Mutations in a minibinder against a SnoaL-like protein

The target, a SnoaL-like protein from Bacteroidota (possibly one domain of it), has the sequence: MKQEKSTIESRIKAFFTAYEKRYADALAGSIDVEATAAAFAEEFIEANPFGVHAGRNDEELRKVIPKGMEFYREIGTKSMEVGNLSITTLDPLHYLAKVHWRATYRQKDKDDLLIEFDVIYFLQDIGQKLKIFAYITGDERGVMKEHGLID

The starting binder, a helical protein of 85 residues, has the sequence: MTREELEREYRRLARELLAAMREDPEVRAAVLRGMARLMAQGFASYRSGAENREEEAREYFPPEKLPYGRLFFDFVVARVELARA

The site combines target helices and strands around a largely aromatic cavity that includes Y19, Y23, W101, F117 and Y121. Binder helix 2 runs into this cavity, helices 1 and 4 flank target F71, and helix 3 passes the target loop carrying F50. All structures and effects described here are computed, with each predicted complex judged at its interface, and none is measured. Mutations always refer to the binder, and each design is compared with the template, the best design up to that point.

The first design combines L32→F and M35→D in helix 2 with F43→W in the following loop, and computed binding is essentially unchanged. F32 keeps the leucine's contacts with target I75 and Y105 and adds L113. W43 extends from target I65 to Y23, G68 and M69. D35 gives up packing on target F71 and Y72 but hydrogen bonds to Y105. Gains and losses may cancel, and the starting binder remains the template.

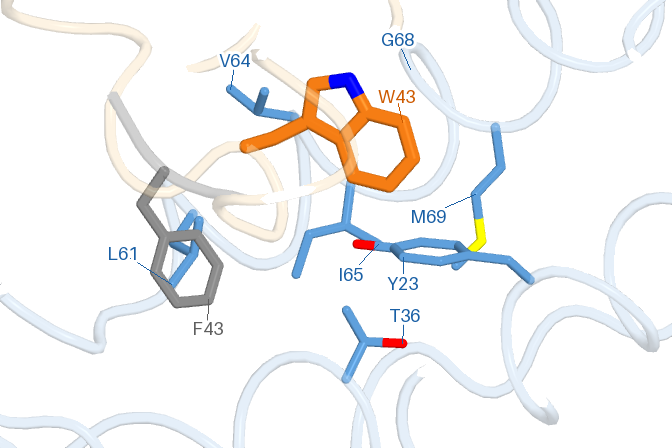
F43→W beside target Y23, I65, G68 and M69, with the old side chain in gray, the new one in orange and target residues in blue. The close-ups each come from a single predicted structure, whose polar contacts are dashed; some don't hold up in repeat predictions, and the text doesn't count them.

R28→Y, in helix 2, is predicted to diminish binding sharply, and the complex can no longer be modelled with confidence. In the template, R28 hydrogen bonds to target Q107 and the backbone of R106. Tyrosine lacks arginine's flexible reach and multiple donors, so it probably cannot hold this loop in the same way.

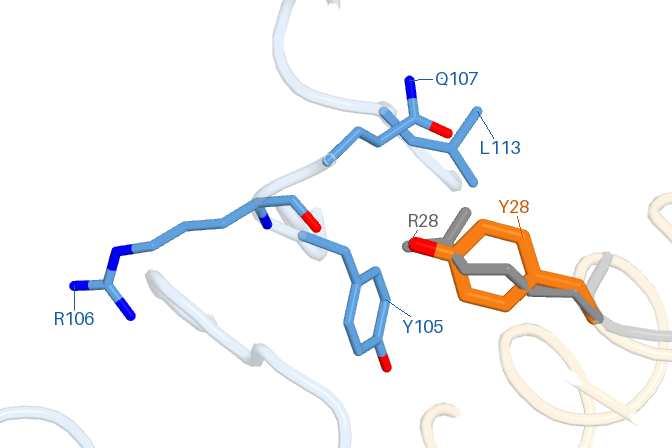
R28→Y, overlaid on the earlier pose, near target Y105, R106, Q107 and L113.

With F75→M in helix 4, computed binding goes down. Both side chains pack on target F71, but a flexible methionine may be a poorer partner for that ring than phenylalanine. Binder R37 also loses its packing on target E140.

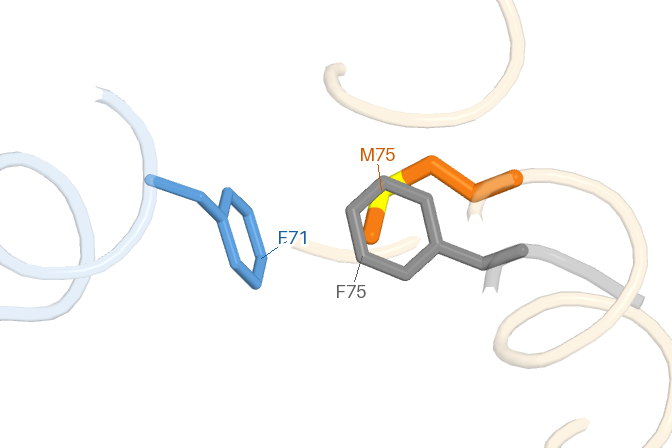
F75→M next to target F71.

A14→R, in helix 1, is predicted to boost binding. Alanine touches only target F71, whereas arginine keeps that contact and forms a salt bridge with target E74. The position appears to suit a long side chain with a nonpolar stem for the ring and a positive tip for the acid. Elsewhere, binder N52 gains contacts with target F50 and H53. This design becomes the template.

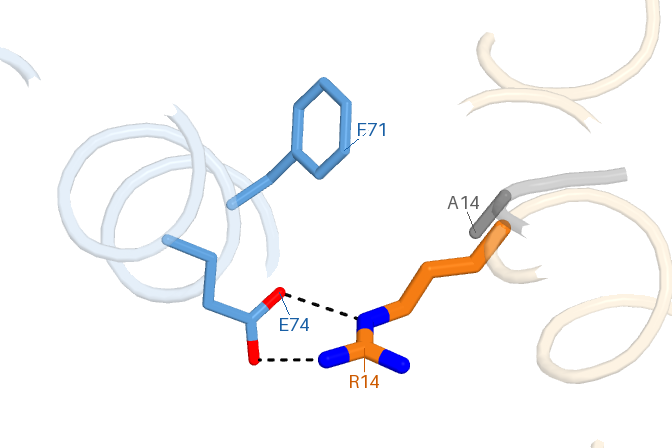
A14→R with target F71 and E74.

Computed binding falls steeply when R14→Q, M35→I and Q41→Y are made together, and no reliable pose emerges. Glutamine cannot form the salt bridge with target E74. Isoleucine puts a branched side chain where methionine fits against target F71, Y72 and I75, and tyrosine adds bulk beside target Y135 and T137. Any of these could be responsible.

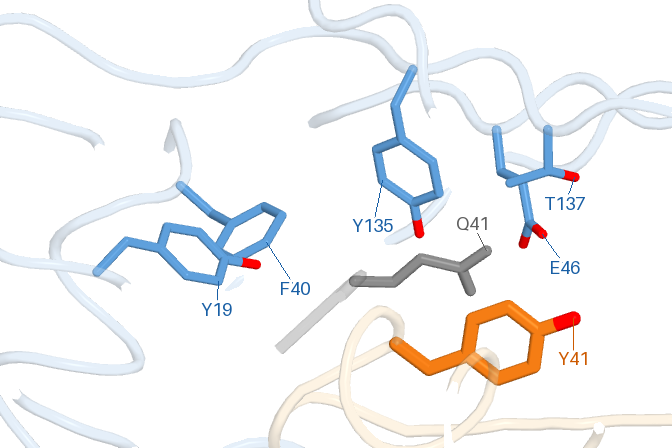
Q41→Y, superimposed on the earlier pose, among target Y19, F40, E46, Y135 and T137.

A40→D, in helix 2, is predicted to diminish binding greatly and leaves the binder's placement uncertain. A40 packs on target W101 and F117 while its backbone hydrogen bonds to target Y19 and Y121. Aspartate would bury a larger, charged group among these rings, a likely reason for the loss.

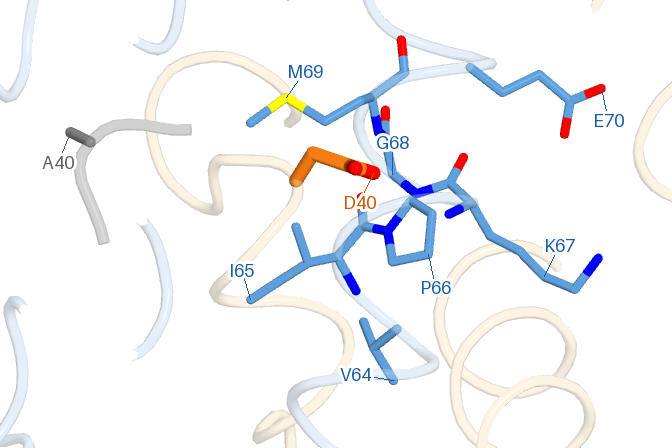
A40→D, laid onto the earlier pose, with target residues V64 through E70.

For A36→D, M39→A and F43→G together, computed binding goes far down, again without a dependable pose. A36 rests on target F117, M39 reaches target Y23, M69, Y72 and M80, and F43 covers target V64, I65, G68 and M69. The set adds a charge to a nonpolar contact and removes large hydrophobic side chains, though these effects cannot be separated.

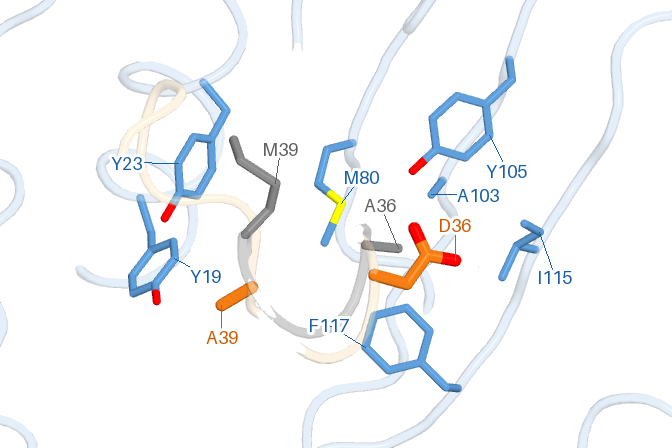
M39→A and A36→D, overlaid on the earlier pose, near target Y23, M80 and F117.

The combination R14→Y, L32→V and R37→H is also predicted to diminish binding severely, with no trustworthy model of the complex. It replaces the arginines that pair with target E74 and E140 and shortens the side chain lying on target I75 and Y105. Lost charge pairing is plausible as a cause, but no mutation is isolated.

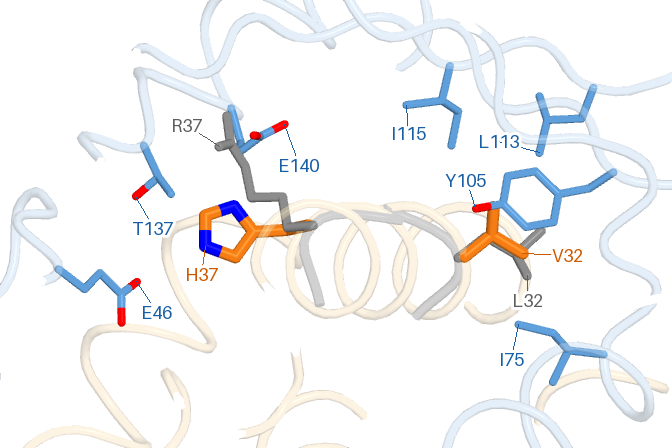
L32→V and R37→H near target I75, Y105, T137 and E140.

S45→F, in helix 3, sends computed binding down. Serine only grazes target E46 and Y135, while phenylalanine packs on E46 and makes a backbone hydrogen bond to Y135. However, binder G42 loses its backbone hydrogen bond to target Y23, and binder N52 leaves target F50. The ring may displace its neighbours, and an acidic side chain is an indifferent partner for it.

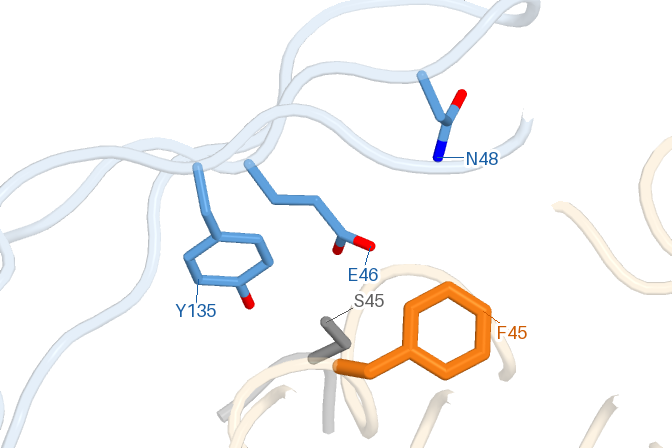
S45→F beside target E46, N48 and Y135.

With E59→Y, also in helix 3, computed binding goes up. Glutamate packs only on target F50 and, in the starting model, lies close to the like charge of target D139. Tyrosine packs on target P49, F50, E140 and V143 and hydrogen bonds to the backbone of D139 and E140. A neutral ring with a hydroxyl seems better suited to this mixed nonpolar and acidic patch. The mutation joins R14 in the template.

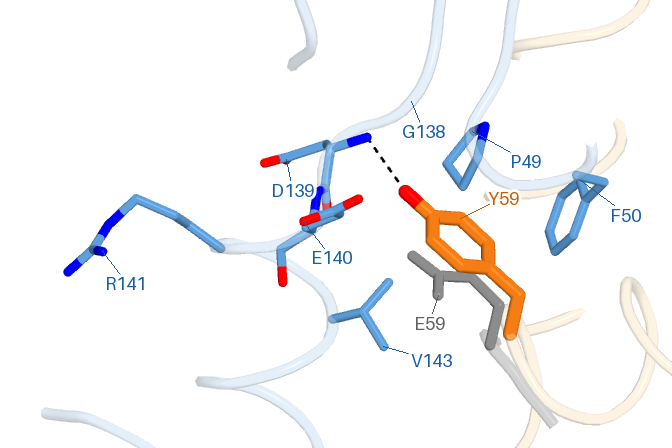
E59→Y with target P49, F50, D139, E140 and V143.

Together, L32→A, Q41→L and E55→A are predicted to boost binding. A32 loses contact with target I75 but retains its packing and backbone hydrogen bond with Y105. L41 meets the same target residues as glutamine, Y135 and T137, and A55 still touches target F50. Binder F43 gains target V64. Less polar side chains and reduced crowding may both help, although this design alone cannot divide the credit. All three are carried into the template.

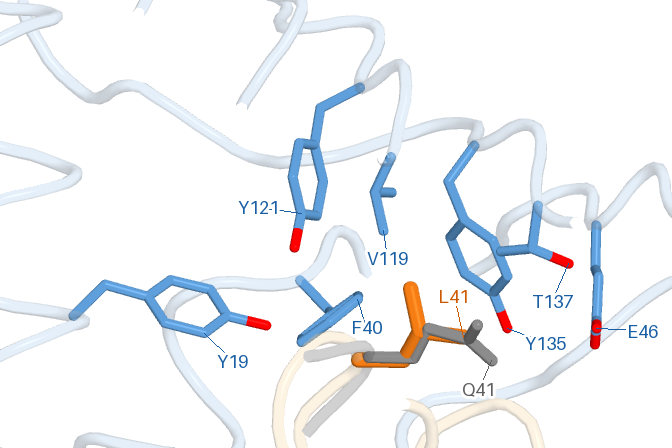
Q41→L among target Y19, F40, Y121, Y135 and T137.

Computed binding drops heavily with E7→A, R28→G and R58→K. E7 in helix 1 and R58 in helix 3 have little or no contact with the target, whereas R28 hydrogen bonds to the backbone of target I75 and R106. Glycine loses these bonds, and binder A32 loses its bond to target Y105. Given the earlier tyrosine result, position 28 is the likeliest cause.

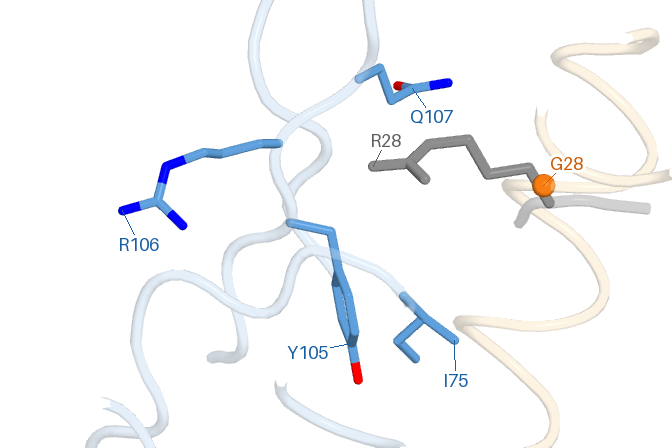
R28→G near target I75, Y105, R106 and Q107.

M35→F, M39→A and A83→Y are jointly predicted to diminish binding by a wide margin. F35 adds target G68 to the methionine's contacts, and Y83 in helix 4 spreads from target K63 to V64 and K67. Yet A39 no longer reaches target M69, binder F43 loses target V64 and I65, and binder A44 loses target Y135. The added rings may unseat the centre of the interface just as alanine leaves it less filled.

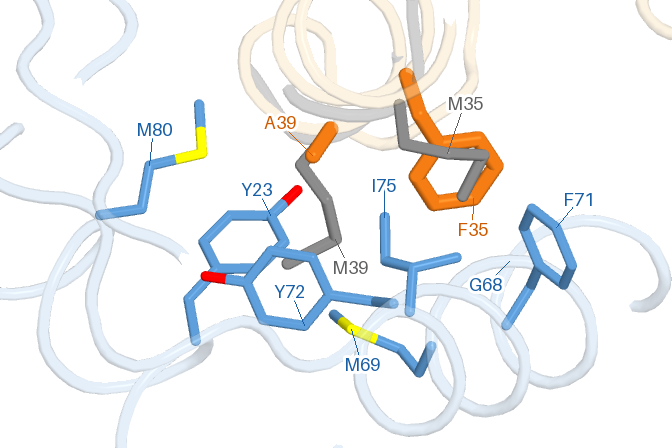
M39→A and M35→F with target Y23, M69, F71, Y72 and M80.

With M39→Y, S48→T and F75→Y, computed binding goes down substantially. Y39 loses target M80 and the backbone hydrogen bond to target Y23. In helix 3, serine's hydrogen bonds to target E46 and N48 disappear, and threonine only brushes target H53. Y75 stays on target F71, but binder R14 no longer packs there. Each mutation could contribute.

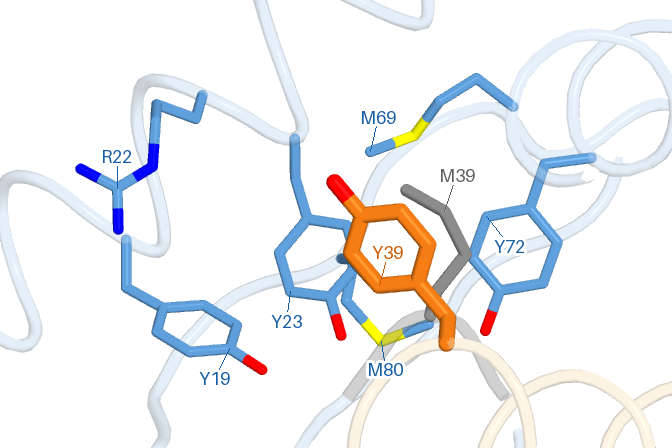
M39→Y among target Y19, Y23, M69, Y72 and M80.

M39→Y combined with S45→Y and R79→L is likewise predicted to diminish binding strongly. Here Y39 packs only on target Y23. Y45 loses the contacts that serine makes with target Y135 in this template, and L79 in helix 4 keeps target V64 and K67 but not G68. Both designs containing Y39 suggest that a rigid ring fits this pocket less well than methionine, though neither tests it alone.

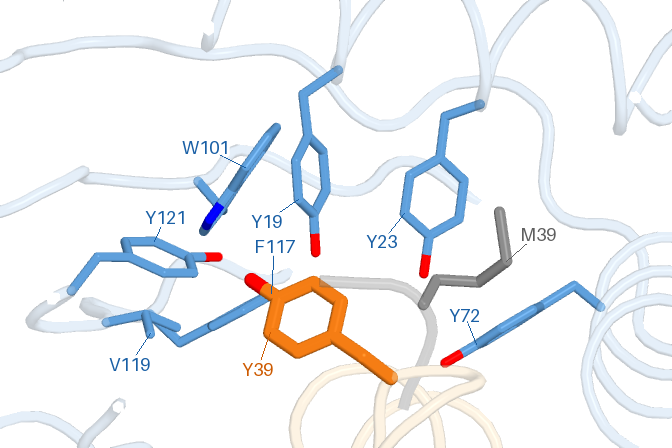
M39→Y with target Y19, Y23, Y72, W101 and F117.

A32→L restores the starting residue, and computed binding goes down sharply. Leucine regains target I75, but binder M39, F43 and A44 lose their packing on target M69, V64 and Y135, respectively. Despite new hydrogen bonds elsewhere, the larger side chain seems to keep helix 2 and the residues after it from seating as well. This isolates a preference for alanine over leucine in the present template.

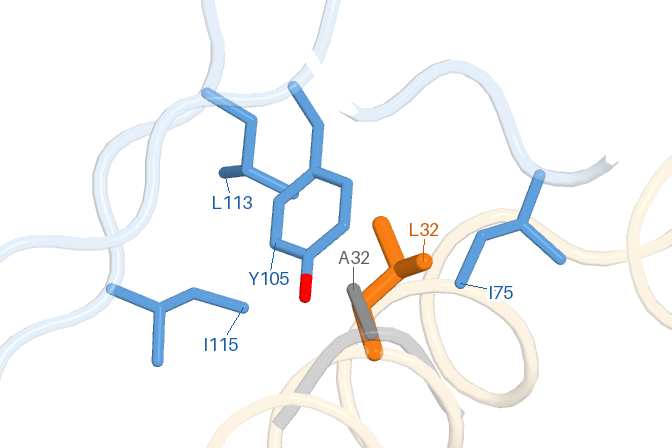
A32→L beside target I75, Y105, L113 and I115.

A44→M, F61→N and F75→I are predicted to diminish binding markedly, and the pose becomes unreliable. A44, at the start of helix 3, fits against target F40, F44 and Y135, where methionine may be too large. Isoleucine removes the ring facing target F71. Binder F61, in a loop, has no consistent target contact, so any effect there is probably indirect.

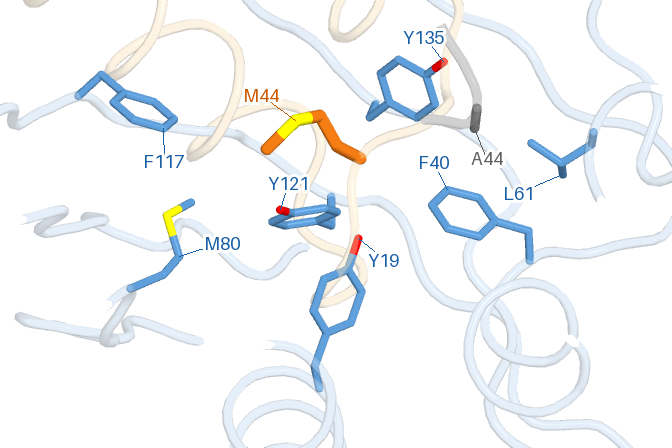
A44→M, placed on the earlier pose, near target Y19, F40, L61 and Y135.

The best design overall carries A14→R, L32→A, Q41→L, E55→A and E59→Y. Its interface is modelled with confidence, and its computed binding is far above that of the starting binder.

Its sequence is: MTREELEREYRRLRRELLAAMREDPEVRAAVARGMARLMALGFASYRSGAENREAEARYYFPPEKLPYGRLFFDFVVARVELARA

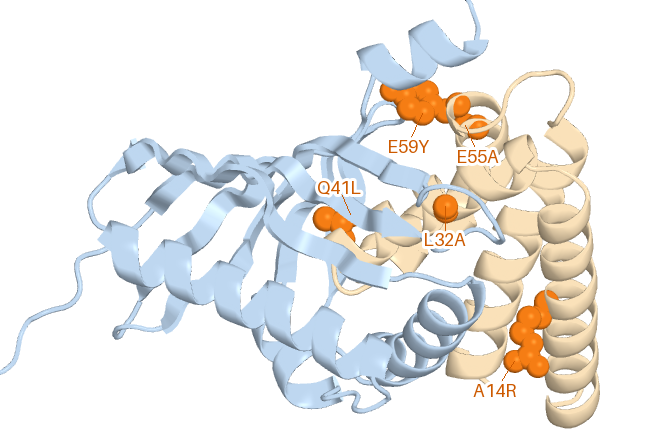
The final complex, with the target in pale blue, the binder in pale orange and side chains that differ from the start as orange spheres.

For this target, the predictions favor a closely fitted, nonpolar core running from helix 2 into helix 3. Single mutations support alanine at binder positions 32 and 40, facing target Y105 and W101. With less direct evidence, the predictions also favor alanine at 36 and 44, flexible methionines at 35 and 39, leucine at 41 and an aromatic residue at 43. Around this core, they favor arginine at 28 for the target backbone near R106, arginine at 14 for target E74, phenylalanine at 75 against target F71, and tyrosine at 59 by target F50. Small serines at 45 and 48 appear to suit the polar patch at target E46. The changes to avoid are a buried charge at 40, removal of R28, and extra bulk at 32, 39 or 45, where a larger side chain tends to come with lost contacts nearby.